The target is a transcription elongation factor from the archaeal group Candidatus Verstraetearchaeota, possibly just one domain of the protein.

Target sequence: MGGRKRRKIIKKPPKRLPTVFACPNCGNKSISIDVKKEEGRALVRCGVCGIKAEVQISPIEDAVDAYGKFIDDYYHERKLIVAQAGS

The starting binder is a helical miniprotein of 94 residues: SKREMIERLIDLADMVIDELEKEELSEEERIILESKIRKFYSLKEAFRNGDLSVIFRFEAALLSLRKRGYFSDEDLFYYIWFDIDFYQDFIFNQ

The site combines a target helix, from Val64 to Arg78, with neighbouring loops that include Leu17, Pro18, Phe21 to Gly27, Lys29 and Asp62. All structures and binding effects here are computed rather than measured, so they could be mistaken. Each candidate is compared with the parent sequence, meaning the best design up to that point.

## Candidate 1

The binder with p.Arg57Lys and p.Ala60Met is predicted to badly underperform the parent sequence. Both positions lie on binder helix 3. Arg57 rests against the target's Ile71 and Tyr75 and forms a salt bridge with its Asp72, while Ala60 nestles against target Tyr67 and Ile71. The variant has no reliable docked arrangement. Lysine keeps the charge but loses the flat guanidinium group, and methionine may be too long for alanine's space.

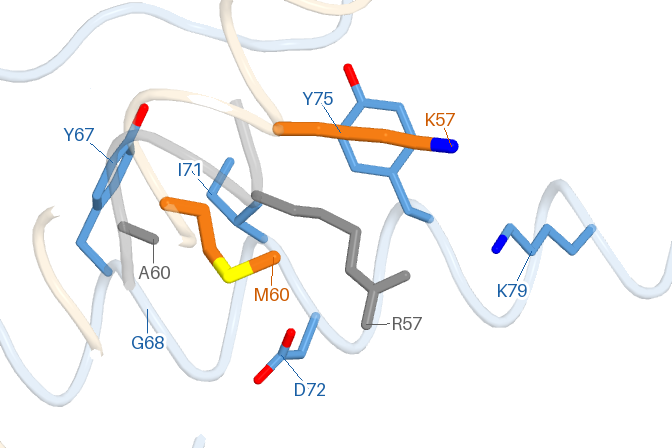
The p.Arg57Lys and p.Ala60Met swaps near target Tyr67, Ile71, Asp72 and Tyr75, with old side chains in gray, new ones in orange and target residues in blue. Throughout, dashed lines are the polar contacts of just the one model drawn; the description keeps to bonds found in a majority of the models.

## Candidate 2

In terms of binding the target, p.Glu59Leu, p.Ala60Leu and p.Arg66Tyr are expected to make the binder far inferior to the parent sequence. On helix 3, Glu59 only grazes target Ala22, Lys29 and Tyr67, and Arg66 lies against target Leu17. No convincing complex emerges after the swaps. Crowding at binder position 60 is again plausible, though the other changes could contribute.

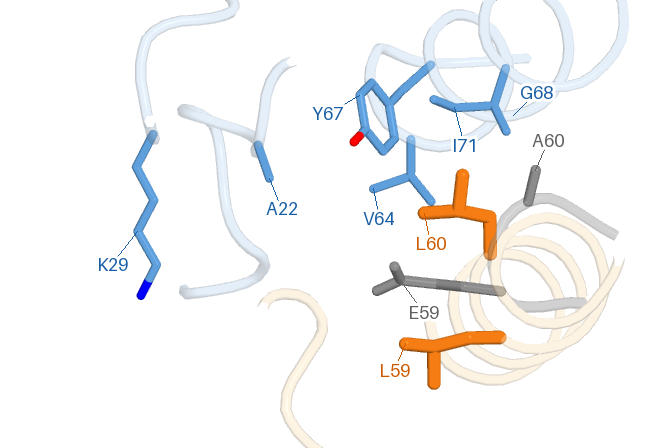
The p.Ala60Leu and p.Glu59Leu swaps with target Ala22, Lys29, Val64, Tyr67 and Ile71.

## Candidate 3

In the p.Ala60Arg, p.Asp85Ser and p.Phe92Arg variant, the modelled interaction with the target is greatly weakened. On binder helix 4, Asp85 normally pairs with target Lys29, and Phe92 covers the target's Asn25, Cys26 and Gly27. The variant cannot be placed with confidence. It removes a complementary charge and an aromatic ring while enlarging position 60, and any of these could be responsible.

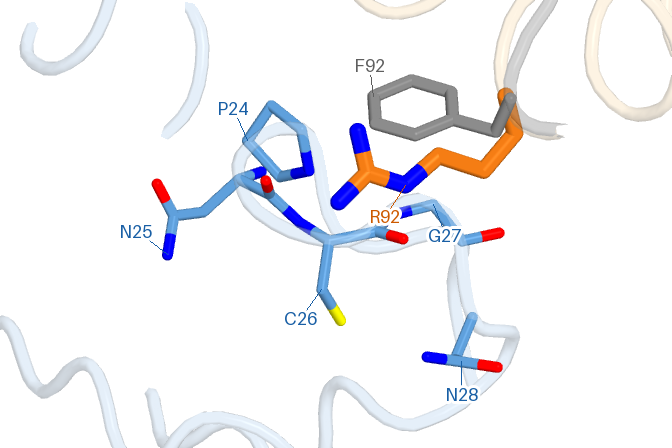
The p.Phe92Arg swap, laid onto the earlier design's pose, beside target Pro24 to Asn28.

## Candidate 4

The p.Ser53Leu swap enhances predicted affinity for the target. Ser53, on helix 3, sits against target Tyr75 and hydrogen bonds to it through the backbone. Leu53 instead brushes target Arg78, and elsewhere binder Tyr78 loses its hydrogen bond to the backbone of target Lys15. Leucine favors helices more than serine and could suit the nonpolar stem of an arginine, but the contacts alone don't explain the gain. The swap joins the parent sequence.

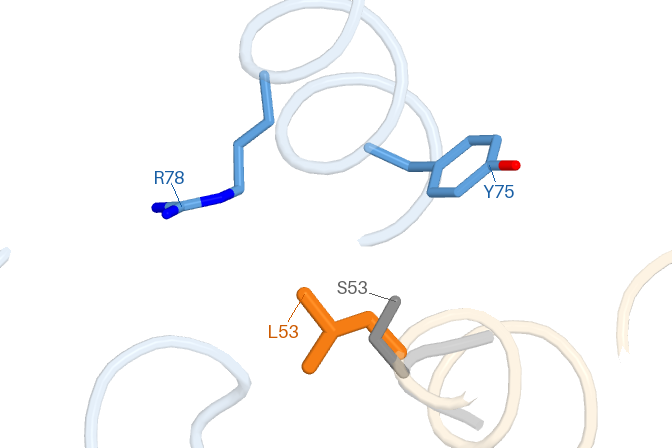
The p.Ser53Leu swap with target Tyr75 and Arg78.

## Candidate 5

Basically, p.Arg66Pro and p.Trp81Tyr push predicted binding sharply downward. In the parent sequence, Arg66 leans on target Leu17, and Trp81 on helix 4 lies against target Pro18. The variant yields no trustworthy binding geometry. Proline may distort helix 3, and tyrosine offers Pro18 a smaller ring, but their effects can't be separated.

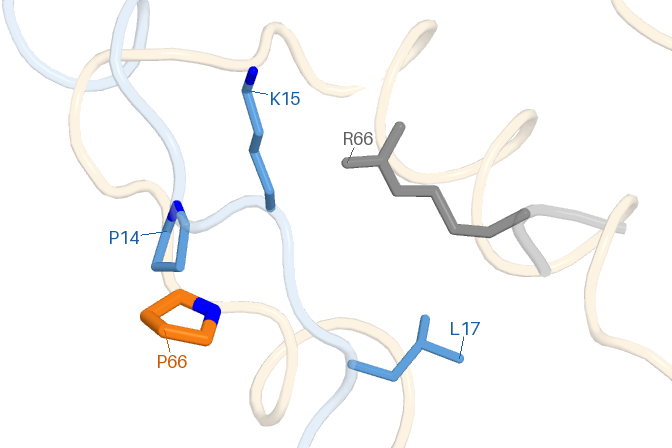
The p.Arg66Pro swap, laid onto the earlier design's pose, near target Pro14, Lys15 and Leu17.

## Candidate 6

The binder with p.Glu4Tyr and p.Val54Ser is predicted to outbind the parent sequence. Position 4, on helix 1, has no lasting target contact with either side chain. On helix 3, Val54 rests on target Tyr75, which the smaller serine only skims. Meanwhile, the salt bridge to target Asp72 passes from binder Arg57 to binder Lys39. A local rearrangement may help, though neither swap can be credited alone. Both are carried forward.

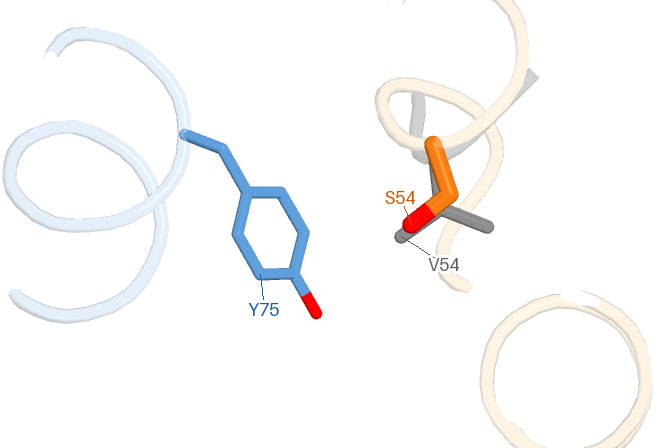
The p.Val54Ser swap beside target Tyr75.

## Candidate 7

For binding the target, p.Ala46Asp presumably makes the binder inferior to the parent sequence, going by the prediction. Ala46, on helix 2, lightly touches target Tyr75. Aspartate loses that contact, and the binder shifts on the target. A carboxylate is costly to shield from water and less favorable in a helix, so it may fit poorly beside this aromatic ring.

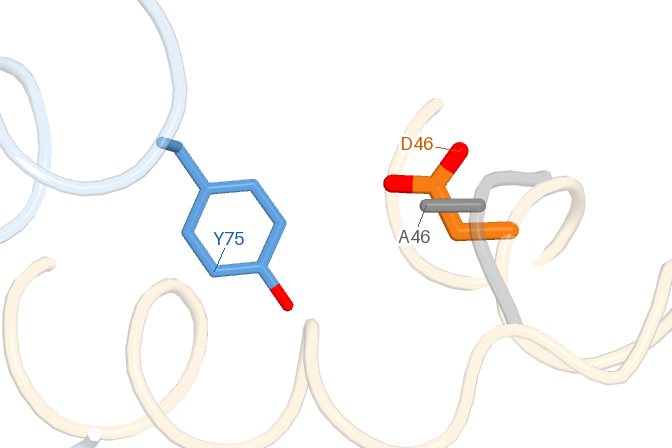
The p.Ala46Asp swap near target Tyr75.

## Candidate 8

In the p.Glu23Trp, p.Leu76Tyr and p.Phe92Glu variant, the computed interaction is much weaker. Glu92 gives up phenylalanine's hold on target Asn25 to Gly27. Binder loop position 23, previously clear of the target, now grazes its Arg4, Arg6 and Lys11, while position 76 on helix 4 stays out of contact. The binder moves, and its Arg66 gains a hydrogen bond to the backbone of target Arg16. These additions apparently don't compensate, and the lost ring is the likeliest suspect.

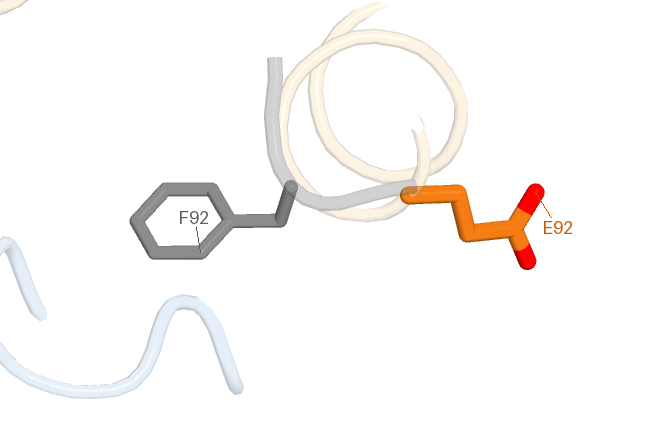
The p.Phe92Glu swap, with the old binder laid onto the new pose and no target residue close enough to draw.

## Candidate 9

The p.Arg57Tyr, p.Glu74Lys and p.Phe92Asp swaps strongly reduce predicted affinity for the target. They leave no dependable complex to inspect. In the parent sequence, Arg57 lies along target Ile71 and Tyr75, and Phe92 covers target Asn25 to Gly27. Glu74, on helix 4, skims target Lys12, Pro13 and Lys15, where a lysine could be repelled. Disturbing both the target's helix and its loops may be too much.

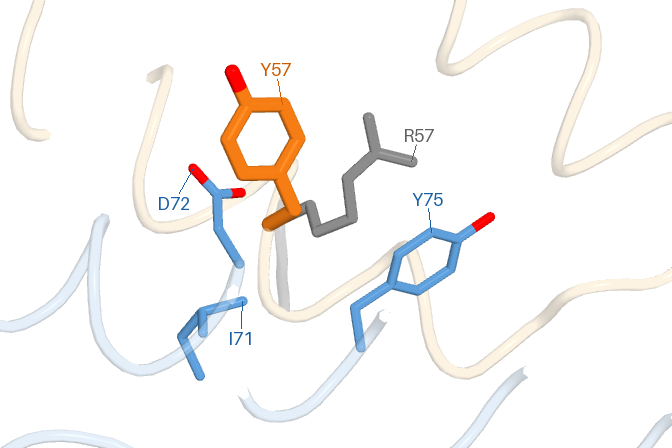
The p.Arg57Tyr swap, laid onto the earlier design's pose, with target Ile71, Asp72 and Tyr75.

## Candidate 10

Basically, p.Lys36Tyr, p.Asp75Lys and p.Phe82Asn push modelled binding upward. Position 36 is on binder helix 2 and the others are on helix 4, and none touches the target consistently before or after. The binder repositions, and its Arg68 loses a salt bridge with target Asp65. The contacts don't account for the improvement, which might come from changes within the binder itself. All three swaps enter the parent sequence.

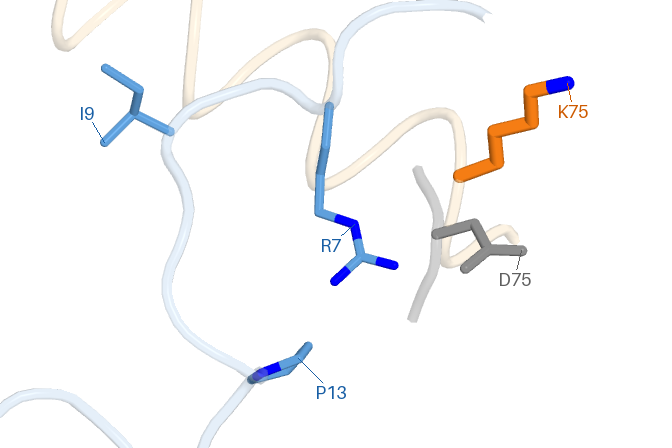
The p.Asp75Lys swap with target Arg7, Ile9 and Pro13.

## Candidate 11

The binder with p.Asp89Asn is predicted to roughly match the parent sequence. Asp89, on helix 4, has no persistent target contact, and asparagine just reaches target Gly27. The side chains are similar in size, and the charge seems to matter little at this edge. The parent sequence keeps aspartate.

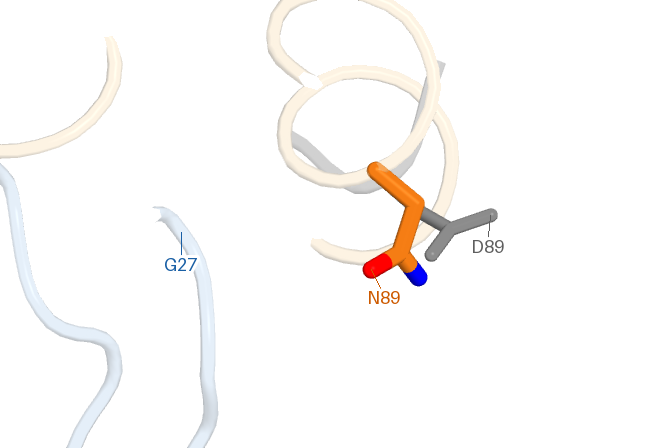
The p.Asp89Asn swap near target Gly27.

## Candidate 12

In terms of predicted binding, p.Ser54Asn, p.Phe56Met and p.Arg57Leu make the binder far inferior to the parent sequence. On helix 3, Phe56 spans target Ala22, Cys23, Pro24 and Ile71, linking loop and helix. Arg57 covers target Ile71 and Tyr75, and Ser54 skims that same tyrosine. The variant finds no credible fit. Methionine and leucine are both hydrophobic, so shape and reach may matter more here than greasiness alone.

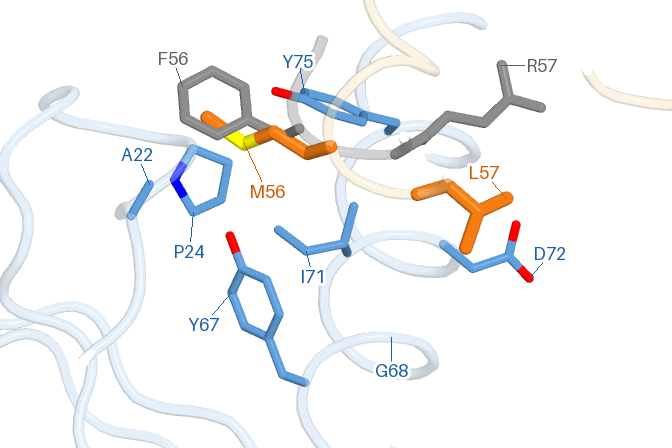
The p.Phe56Met and p.Arg57Leu swaps with target Ala22, Pro24, Tyr67, Ile71, Asp72 and Tyr75.

## Candidate 13

In the p.Phe40Leu and p.Arg68Lys variant, the modelled interaction is essentially preserved. Position 40, on helix 2, stays off the interface. On helix 3, Arg68 no longer has a regular target partner, and lysine only brushes target Ile10. Binder Arg57 gains a hydrogen bond to target Tyr75 without evident benefit. Neither swap is kept.

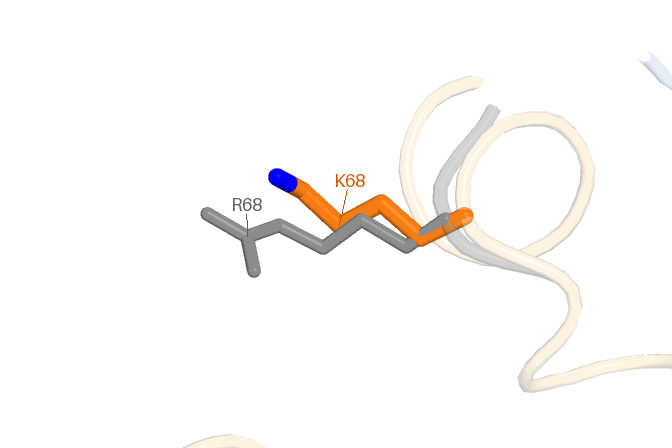
The p.Arg68Lys swap, with the old binder laid onto the new pose and no target residue within drawing range.

## Candidate 14

On its own, the p.Arg68Lys swap is about neutral with respect to predicted affinity. Neither side chain holds on to the target, although the binder's placement changes. This position seems to accept either positive residue, and arginine stays.

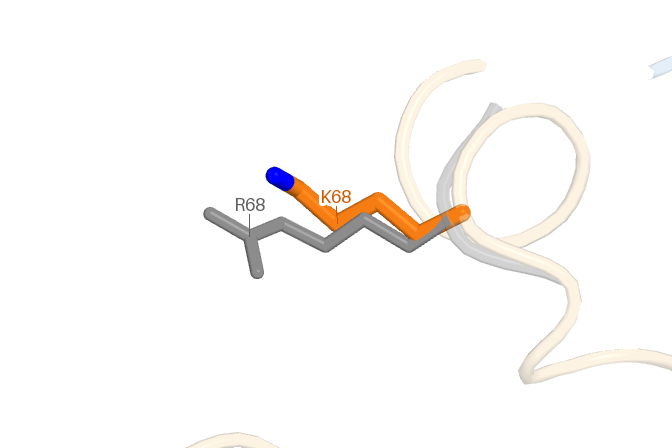
The p.Arg68Lys swap alone, with the old binder laid onto the new pose and no target residue near enough to show.

## Candidate 15

Basically, p.Asp51Gln, p.Ser64Ala and p.Tyr78Arg push computed binding steeply downward. Asp51, in the binder loop before helix 3, sits against target Tyr75 and hydrogen bonds to it, whereas glutamine does neither. Binder position 64 grazes target Val64 either way, and binder position 78 has no stable contact before or after. Binder Arg57 regains its salt bridge with target Asp72, which isn't enough. The lost Asp51 interaction is the most visible explanation, though it isn't isolated.

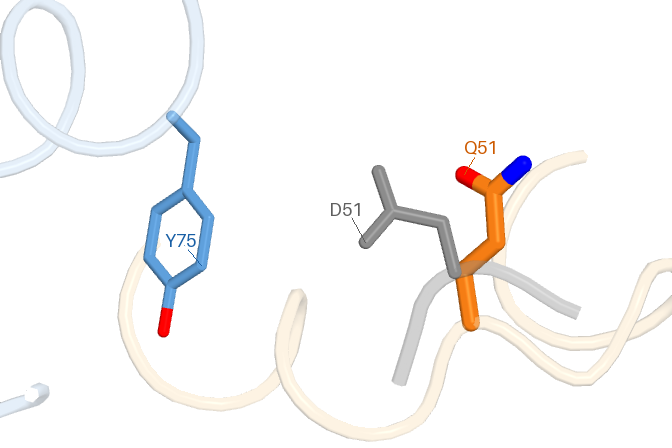
The p.Asp51Gln swap beside target Tyr75.

## Candidate 16

The binder with p.Asp51Tyr and p.Phe92Lys is predicted to underperform the parent sequence by a wide margin. Tyr51 loses aspartate's contact with target Tyr75. Lys92 leaves target Asn25 and Cys26, lying against Gly27 and Asn28 and hydrogen bonding to the latter. As the binder shifts, backbone hydrogen bonds appear between its Leu53 and target Tyr75, and between its Asn82 and target Lys8. These apparently can't replace the original contacts.

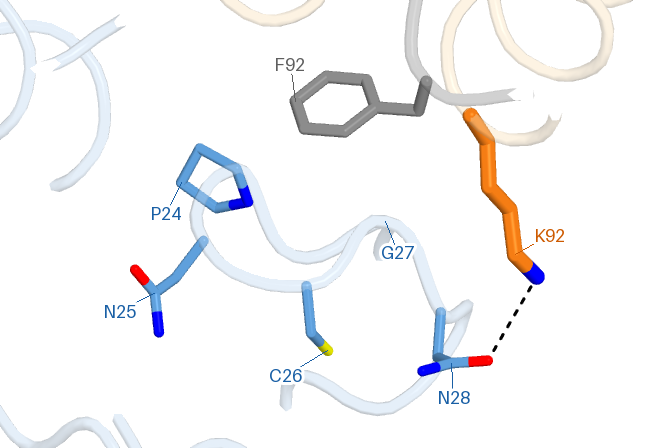
The p.Phe92Lys swap with target Pro24 to Asn28.

## The resulting design and the target's preferences

The best design is candidate 10, which carries p.Glu4Tyr, p.Lys36Tyr, p.Ser53Leu, p.Val54Ser, p.Asp75Lys and p.Phe82Asn. It is predicted to bind far better than the starting binder, with a confidently modelled interface.

Final sequence: SKRYMIERLIDLADMVIDELEKEELSEEERIILESYIRKFYSLKEAFRNGDLLSIFRFEAALLSLRKRGYFSDEKLFYYIWNDIDFYQDFIFNQ

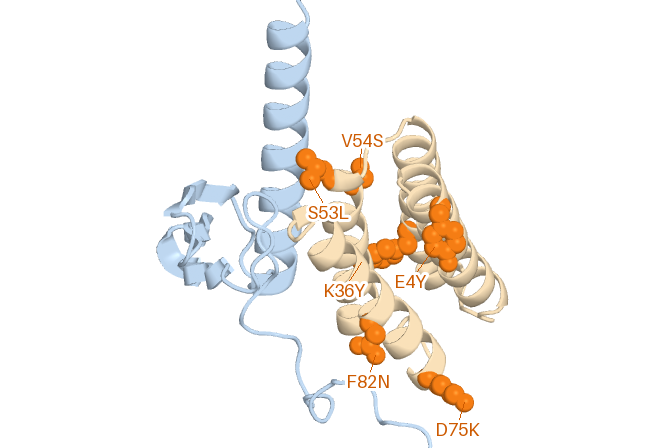
The whole final complex, with the target in pale blue, the binder in pale orange and side chains that differ from the start as orange spheres.

Against the target's helix, the predictions favor an aromatic Phe56 bridging Ile71 and the Ala22 to Pro24 loop, a long Arg57 along Ile71 and Tyr75, and a small Ala60 against Tyr67. They also favor a short hydrogen-bonding Asp51 beside target Tyr75, and Leu53, which in the final model rests on target Arg78.

On the target's loops, the favored design places nonpolar surface: Leu63 on Pro18 and Phe21, Trp81 on Pro18, Arg66 along Leu17, and Phe92 over Asn25 to Gly27. Binder Lys67 pairs with target Asp62 and Asp65, and binder Asp85 with target Lys29. Leu63 and Lys67 are never varied, so their value is inferred from structure alone.

The predictions argue against aspartate at binder position 46, bulk at 60, charge at 92, proline at 66, and replacing Asp51, Phe56 or Arg57. Only the first of these warnings rests on a single swap. The modelled gains come from changing the binder's rim and residues outside the interface while leaving its central side chains in place.